Designing a minibinder for internal virion protein A

Target, internal virion protein A: MRLIKATEAHLKAAAADLCASDLQEFHCMKAGRDPRDVLPEAIDEHAQAIVVGSLVLAVGGHTNLGIWFVTTNVVHMLTRAERFQFYRLLKQNLERVKQRSPSPKTNWVSVDNHAHIRLLTKLGASFNEGIFMSPAGFAFKQFWL

Starting binder: MTESQKYMKRFFLQMIKNFRKEGLDPKDKKTFNKYLRSFGFLDWEEFKEFLEENGLDFLFDLI

Predicted structure:
Amino acid sequence: MRLIKATEAHLKAAAADLCASDLQEFHCMKAGRDPRDVLPEAIDEHAQAIVVGSLVLAVGGHTNLGIWFVTTNVVHMLTRAERFQFYRLLKQNLERVKQRSPSPKTNWVSVDNHAHIRLLTKLGASFNEGIFMSPAGFAFKQFWL
Amino acid sequence: MTESQKYMKRFFLQMIKNFRKEGLDPKDKKTFNKYLRSFGFLDWEEFKEFLEENGLDFLFDLI
Repeated sequence: MRLIKATEAHLKAAAADLCASDLQEFHCMKAGRDPRDVLPEAIDEHAQAIVVGSLVLAVGGHTNLGIWFVTTNVVHMLTRAERFQFYRLLKQNLERVKQRSPSPKTNWVSVDNHAHIRLLTKLGASFNEGIFMSPAGFAFKQFWL
Repeated sequence: MTESQKYMKRFFLQMIKNFRKEGLDPKDKKTFNKYLRSFGFLDWEEFKEFLEENGLDFLFDLI
């Protein structure tokens, strides 16, 4: 399992295989949104991928304020040891982001994306009290890393 | 203004401020759209519609 610079092909592969909770969150942000239309457009010099052999497990990126990542269905095939390695690589990527862009990072997460909220909590996220209502009319909460 | 709208206002003001800190101009829509995507908006047109729907269209003067 490796953390590497993402290619457009990595973003396309992830978009086609999002885990159910992350796919549902795309629809909660805007009704009928297809991640295959959005994720490849996020390719830049900050984009990173976590891969298991030839399989894409996760992709993500950052700006001077925003941080984001998505997880694929590969996560359901991981052993307990591989899940621990996945968390370690997510933390390594956060440390890399902080070195390159030290200011606090934030984004929104659907209040119903419990799997992603658990990942964020394990990474040390704090959550604001306020609720954002998405364009599709669903509740999101803001986190800080 | 509702509490949710006040919260959105503070967030989007901070987002625009941070974008400009990098020396970037929101009129460069290629770059601004990428920044918007990091927060879950597809592009400027979707973000604009969201602001209008939530009574935050006065933010257009800052963009």

All structures and binding outcomes here are computed predictions, so experiments might show something different.

1. The F11→N variant is predicted to bind far less tightly than the starting design. Binder F11, in helix 1, rests against W108 on a target strand, and with asparagine there the binder cannot be reliably placed. A small polar amide is probably a poor substitute for a phenyl ring against tryptophan. F11 stays.

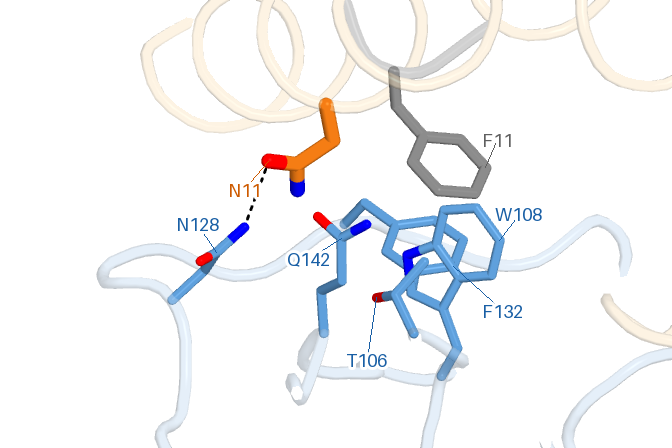
F11→N near target W108, F132 and Q142, with the old side chain in gray, the new one in orange and target residues in blue. The close-ups each come from a single predicted structure, whose polar contacts are dashed; the text follows the consensus of the predictions, so the two can differ.

2. Bearing M15→E/E46→N, the binder is expected to bind less strongly. Originally, binder M15 touches target L65, while E46 in helix 3 forms salt bridges with target K30 and R33. The variant has no dependable bound model. Putting a charge beside leucine or removing one near the basic pair could each hurt, and neither replacement is kept.

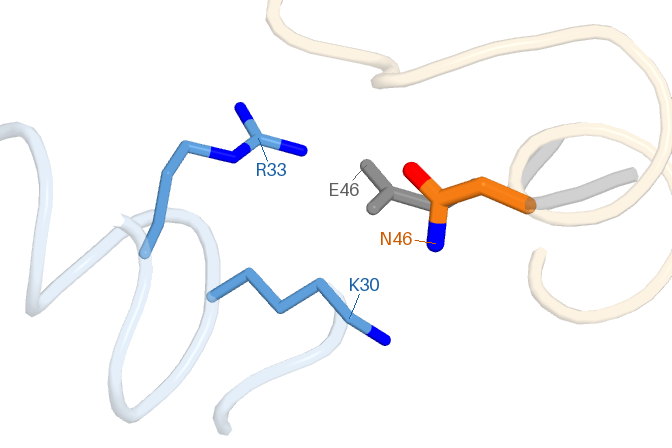
E46→N laid onto the earlier design's pose, with target K30 and R33.

3. Carrying K34→I/F39→Y, the design is predicted to be a much weaker binder. In helix 2, binder K34 hydrogen-bonds to the backbone of target I43, and F39 nestles among target L65, G66, T106 and N107. Isoleucine cannot make that side-chain bond, and tyrosine's hydroxyl may crowd the ring's site, though the variant's placement is too uncertain to tell.

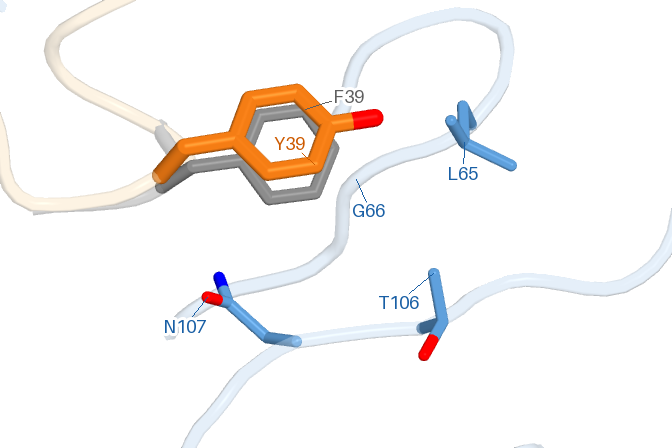
F39→Y laid onto the earlier design's pose, with target L65, G66, T106 and N107.

4. The N18→L/E46→Q variant is modelled as binding less tightly than the starting design, which remains the best so far. Binder N18 makes a backbone hydrogen bond with target N64 and touches L65. No trustworthy complex emerges for the variant. Binder position 46 again loses its charge, which suggests its salt bridges matter, but the leucine could also be responsible.

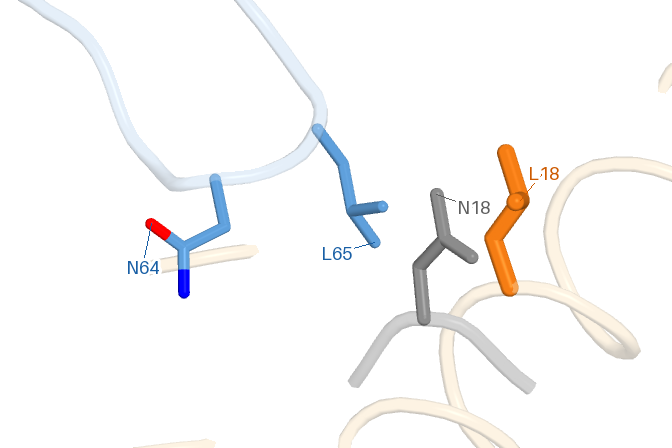
N18→L beside target N64 and L65.

5. Bearing M8→I/K34→R, the binder is predicted to bind more strongly, and this becomes the best design so far. Binder I8 keeps methionine's contact with target F132, R34 lies against target D44 instead of bonding to I43, and binder Q14 gains contact with target W144. A less flexible hydrophobe may suit F132, and arginine may suit the acidic loop, but neither can be credited separately.

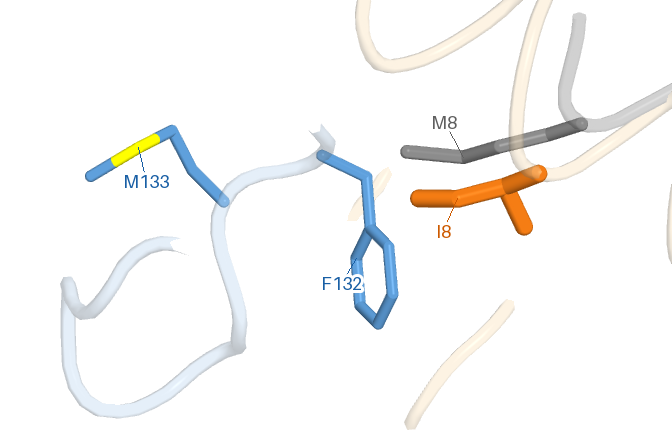
M8→I beside target F132 and M133.

6. Carrying Y7→F, the design is expected to be a far weaker binder. The ring still touches target W108 and G130 but loses I131 and Q142, including a hydrogen bond to the Q142 backbone. Binder F41 gains contact with target P135, while binder S4 and E49 lose their bonds to target M133 and K30, respectively. Perhaps a bulky ring sits poorly here when it has no hydroxyl to position it.

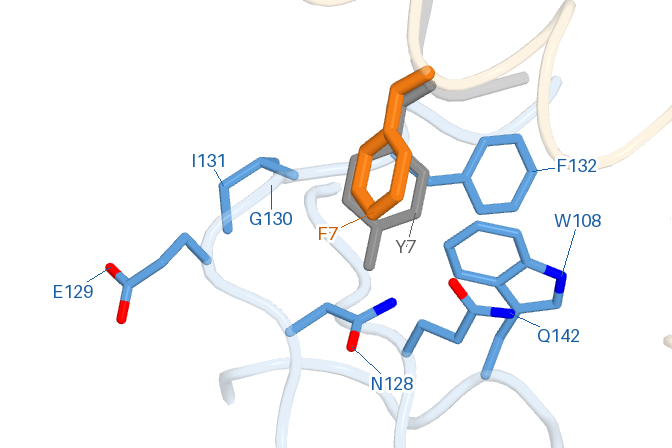
Y7→F among target W108, G130, I131 and Q142.

7. The G40→D variant is predicted to bind far less tightly than the best design so far. This binder loop position keeps its backbone hydrogen bond with target R33 and adds a salt bridge to it, plus contacts with target F26 and M29. Binder R34 also gains salt bridges, though N18 loses its bond to target N64. These mostly favorable-looking changes don't explain the result; the loop may need glycine's backbone freedom.

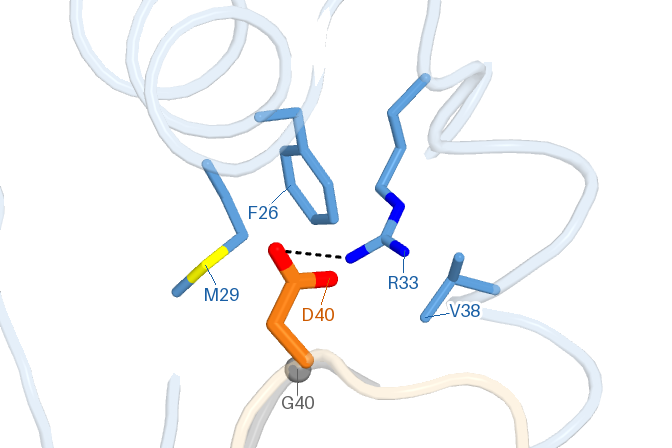
G40→D near target F26, M29 and R33.

8. With F11→W/E22→D, the binder is computed to bind less strongly. Binder W11 still meets target W108, and D22 still touches and hydrogen-bonds to target N64, so the contacts offer no explanation. The larger ring or the shorter acid may simply fit less comfortably.

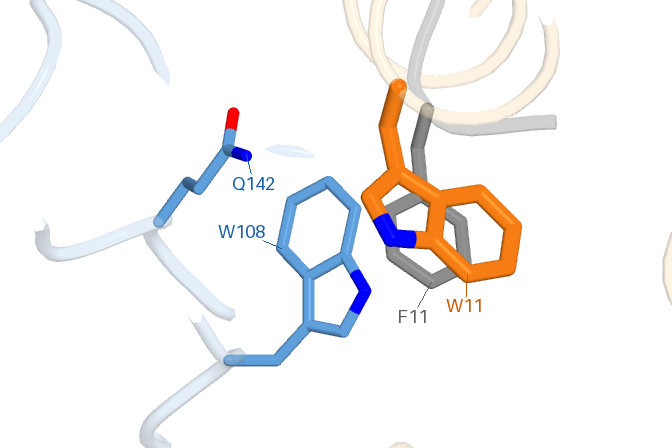
F11→W beside target W108 and Q142.

9. Carrying E22→S/F39→S, the design is predicted to be a much weaker binder, with no reliable bound arrangement. Serine at binder position 22 may be too short to reach target N64, and at 39 it would probably leave a gap against target L65, G66, T106 and N107. The missing ring is a plausible cause, but it is not tested alone.

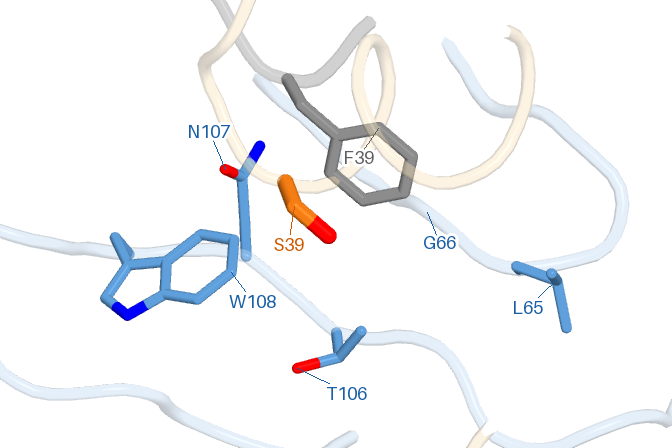
F39→S among target L65, G66, T106 and N107.

10. The S4→T/F11→M variant is expected to bind far less tightly, and its position on the target is unresolved. In the best design so far, binder S4 touches target F132 and hydrogen-bonds to the M133 backbone. Threonine's extra methyl could disturb that close approach, while flexible methionine may cover target W108 less well than a flat ring does.

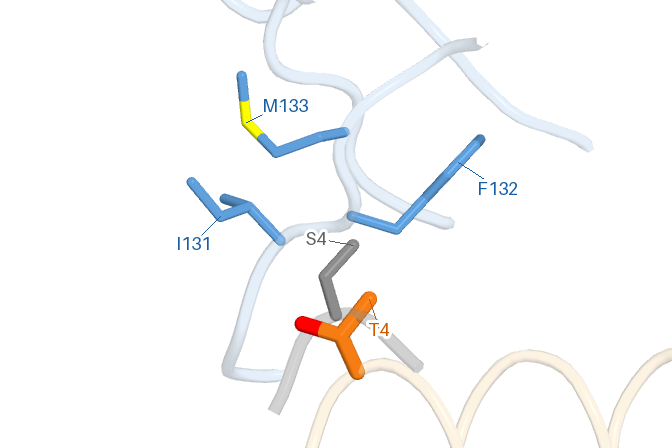
S4→T beside target I131, F132 and M133.

11. Bearing N18→H, the binder is predicted to bind more strongly, and the replacement is carried forward. Binder H18 lies against target N64 and L65, without the earlier backbone hydrogen bond. Binder M15 gains contact with L65, and R34 forms salt bridges with target D44 and E45, while binder E22 loses its packing and Y35 its hydrogen bond at N64. The imidazole ring may cover this target loop better and help the neighboring side chains settle.

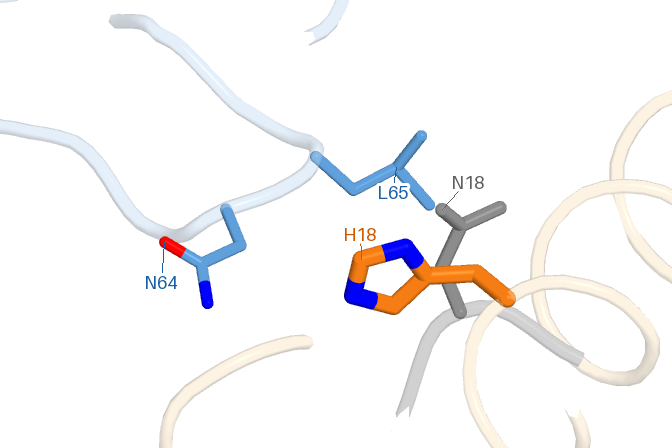
N18→H beside target N64 and L65.

12. Carrying G40→D, now alongside H18, the design is modelled as a weaker binder than the best design so far. Aspartate again pairs with target R33 and touches F26 and M29, while binder M15 loses target L65. A penalty in both backgrounds supports the inference that glycine's flexibility is worth more here than an added salt bridge.

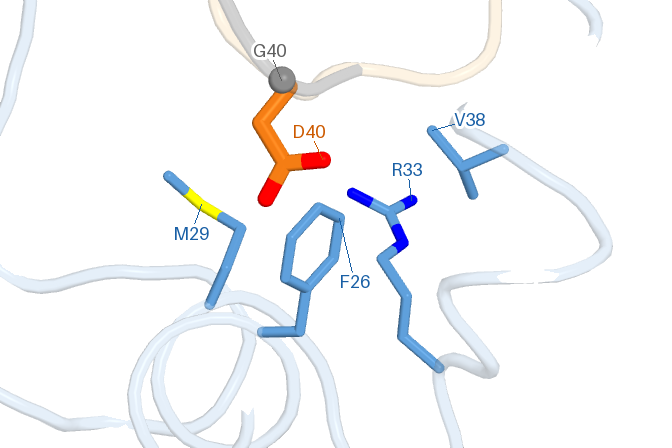
G40→D with target F26, M29, R33 and V38.

13. The F11→Y variant is predicted to bind far less tightly. Binder Y11 rests on target W108 just as phenylalanine does, so the contacts don't account for the drop. The added hydroxyl may be buried without a partner or take up too much room. Together with the other replacements at 11, this suggests a site suited to a plain phenyl ring.

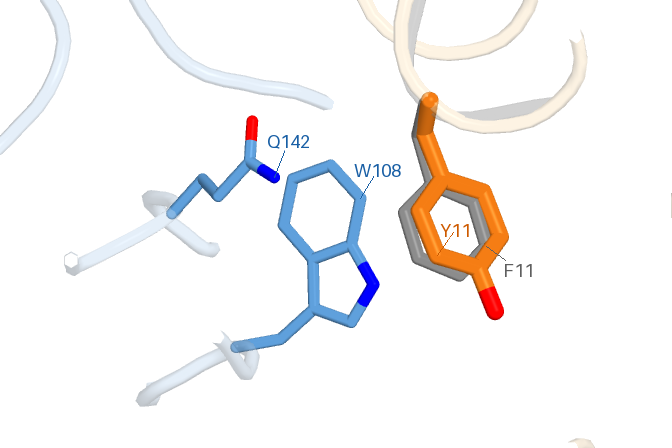
F11→Y beside target W108 and Q142.

14. Bearing S4→M, the binder is expected to bind much less strongly. Methionine touches target M133 but gives up serine's hydrogen bond to its backbone, and binder Y7 loses both its bond and its packing with target Q142. The start of helix 1 seems to need a small polar residue that can get close to the target's main chain.

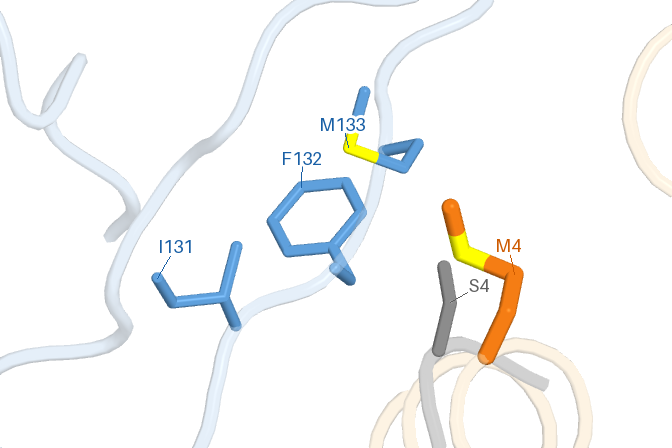
S4→M beside target I131, F132 and M133.

15. Carrying Y35→L/E53→F, the design is predicted to be a far weaker binder. Binder Y35 spans target T63 and L65, whereas leucine reaches only T63. Binder position 53 touches target P135 either way, and binder Y7 loses target F132. Reduced coverage of L65 may matter, but so may exchanging an acid for a large hydrophobe in helix 3.

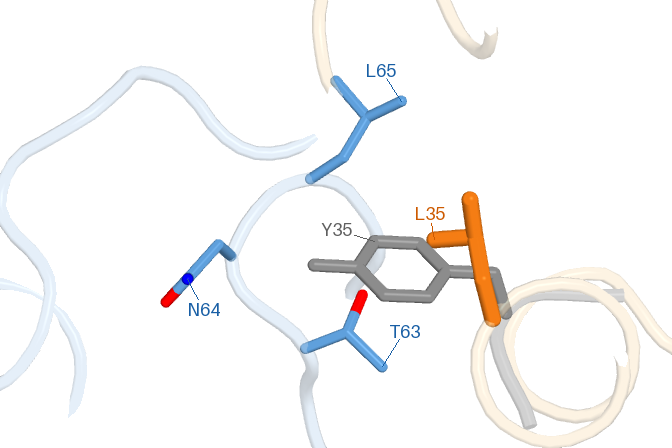
Y35→L near target T63, N64 and L65.

16. The Q14→M/H18→D variant is computed to bind far less tightly. Binder M14 keeps target W144 and adds L65, but lacks glutamine's hydrogen bond to target Q142. Binder D18 hydrogen-bonds to target N64 and still touches L65. Elsewhere, binder E22 regains packing on N64, while M15 loses L65 and R34 loses target D44. Either the missing amide or a charge in place of histidine's ring could be the cost.

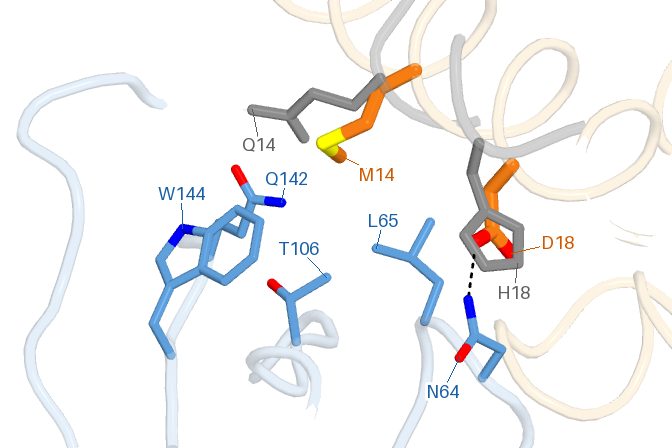
Q14→M/H18→D with target N64, L65, Q142 and W144.

17. With F50→V, the binder is predicted to bind much less strongly. Binder F50 reaches from helix 3 to both target F132 and P135, while valine retains only P135. Binder M15 also loses target L65. Valine is hydrophobic too, but probably too short to cover this nonpolar patch.

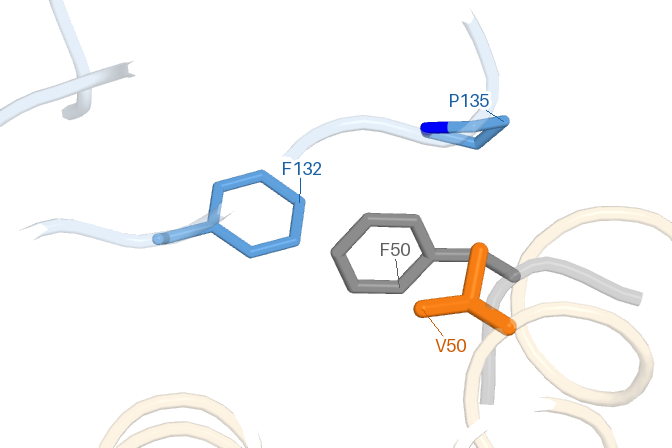
F50→V beside target F132 and P135.

18. Carrying Y35→F/R37→K, the design is expected to be a far weaker binder. Binder F35 still touches target T63 and L65, and K37 still meets target E41. Only the contact between binder M15 and target L65 disappears, which hardly explains so large an effect. The hydroxyl, the guanidinium group or both may contribute in less obvious ways.

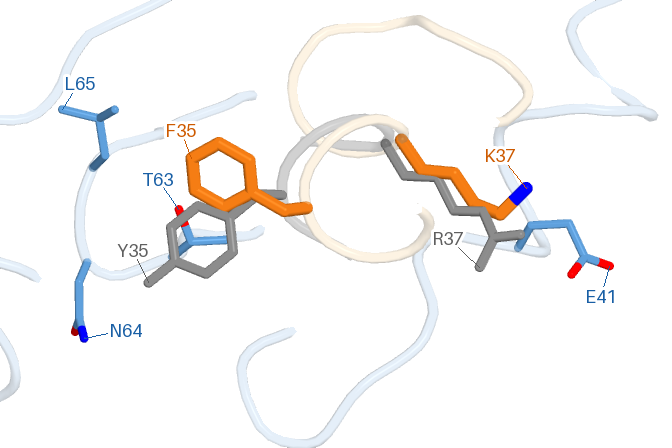
Y35→F/R37→K with target E41, T63 and L65.

19. The Y7→A variant is predicted to bind more tightly than the best design so far, and it is kept. Binder Y7 touches target W108, G130, I131, F132 and Q142 and hydrogen-bonds to the Q142 backbone; alanine retains only F132. The contacts don't explain the gain, but that hydrogen bond is evidently dispensable. A ring here may carry a crowding cost that tyrosine partly repays with its hydroxyl, phenylalanine bears in full, and alanine avoids.

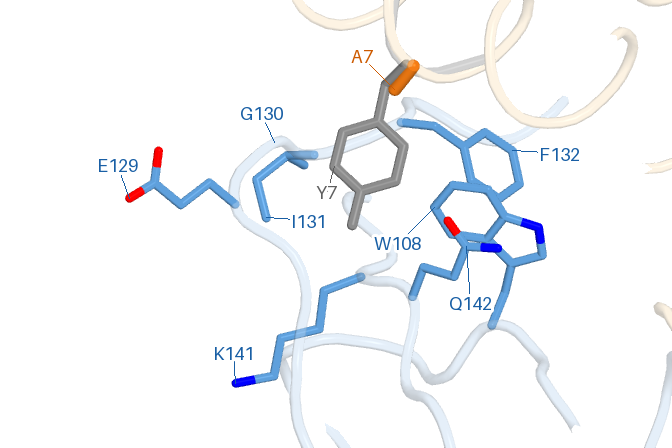
Y7→A among target W108, G130, F132 and Q142.

The best design overall carries Y7→A/M8→I/N18→H/K34→R. It is predicted to bind far more strongly than the starting design, and its interface is modelled with confidence.

Final binder: MTESQKAIKRFFLQMIKHFRKEGLDPKDKKTFNRYLRSFGFLDWEEFKEFLEENGLDFLFDLI

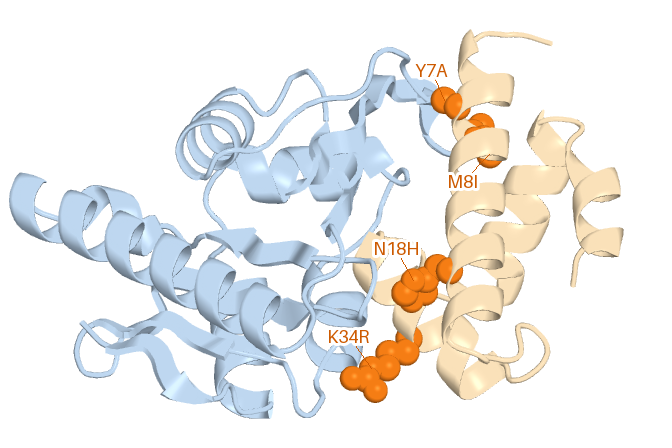
The whole final complex, with the target in pale blue, the binder in pale orange and side chains that differ from the start as orange spheres.

For this target, the predictions favor a closely fitted set of aromatic side chains. The clearest cases are binder F11 against target W108 and binder F50 against the target stretch from F132 to P135. Binder F39, among target L65, G66, T106 and N107, and binder Y35, on target T63 and L65, also look worth keeping, though both are only changed alongside other positions.

Along binder helix 1, they favor serine at 4 to bond to the target M133 backbone, a small alanine at 7 beside target F132, and histidine at 18 over target N64 and L65. Binder I8, also on F132, and R34, facing target D44 and E45, are supported as a pair. Glycine is preferred at binder position 40. With less direct evidence, the predictions also favor retaining binder Q14 for target Q142 and W144, a nonpolar M15 for target L65, E22 for target N64, R37 for target E41, and an acid at 46 for target K30 and R33.

They disfavor a polar or larger residue at binder position 11, a long side chain at 4, phenylalanine at 7, a short hydrophobe at 50 and aspartate at 40. Neither a conservative replacement nor an added contact guarantees better predicted binding here.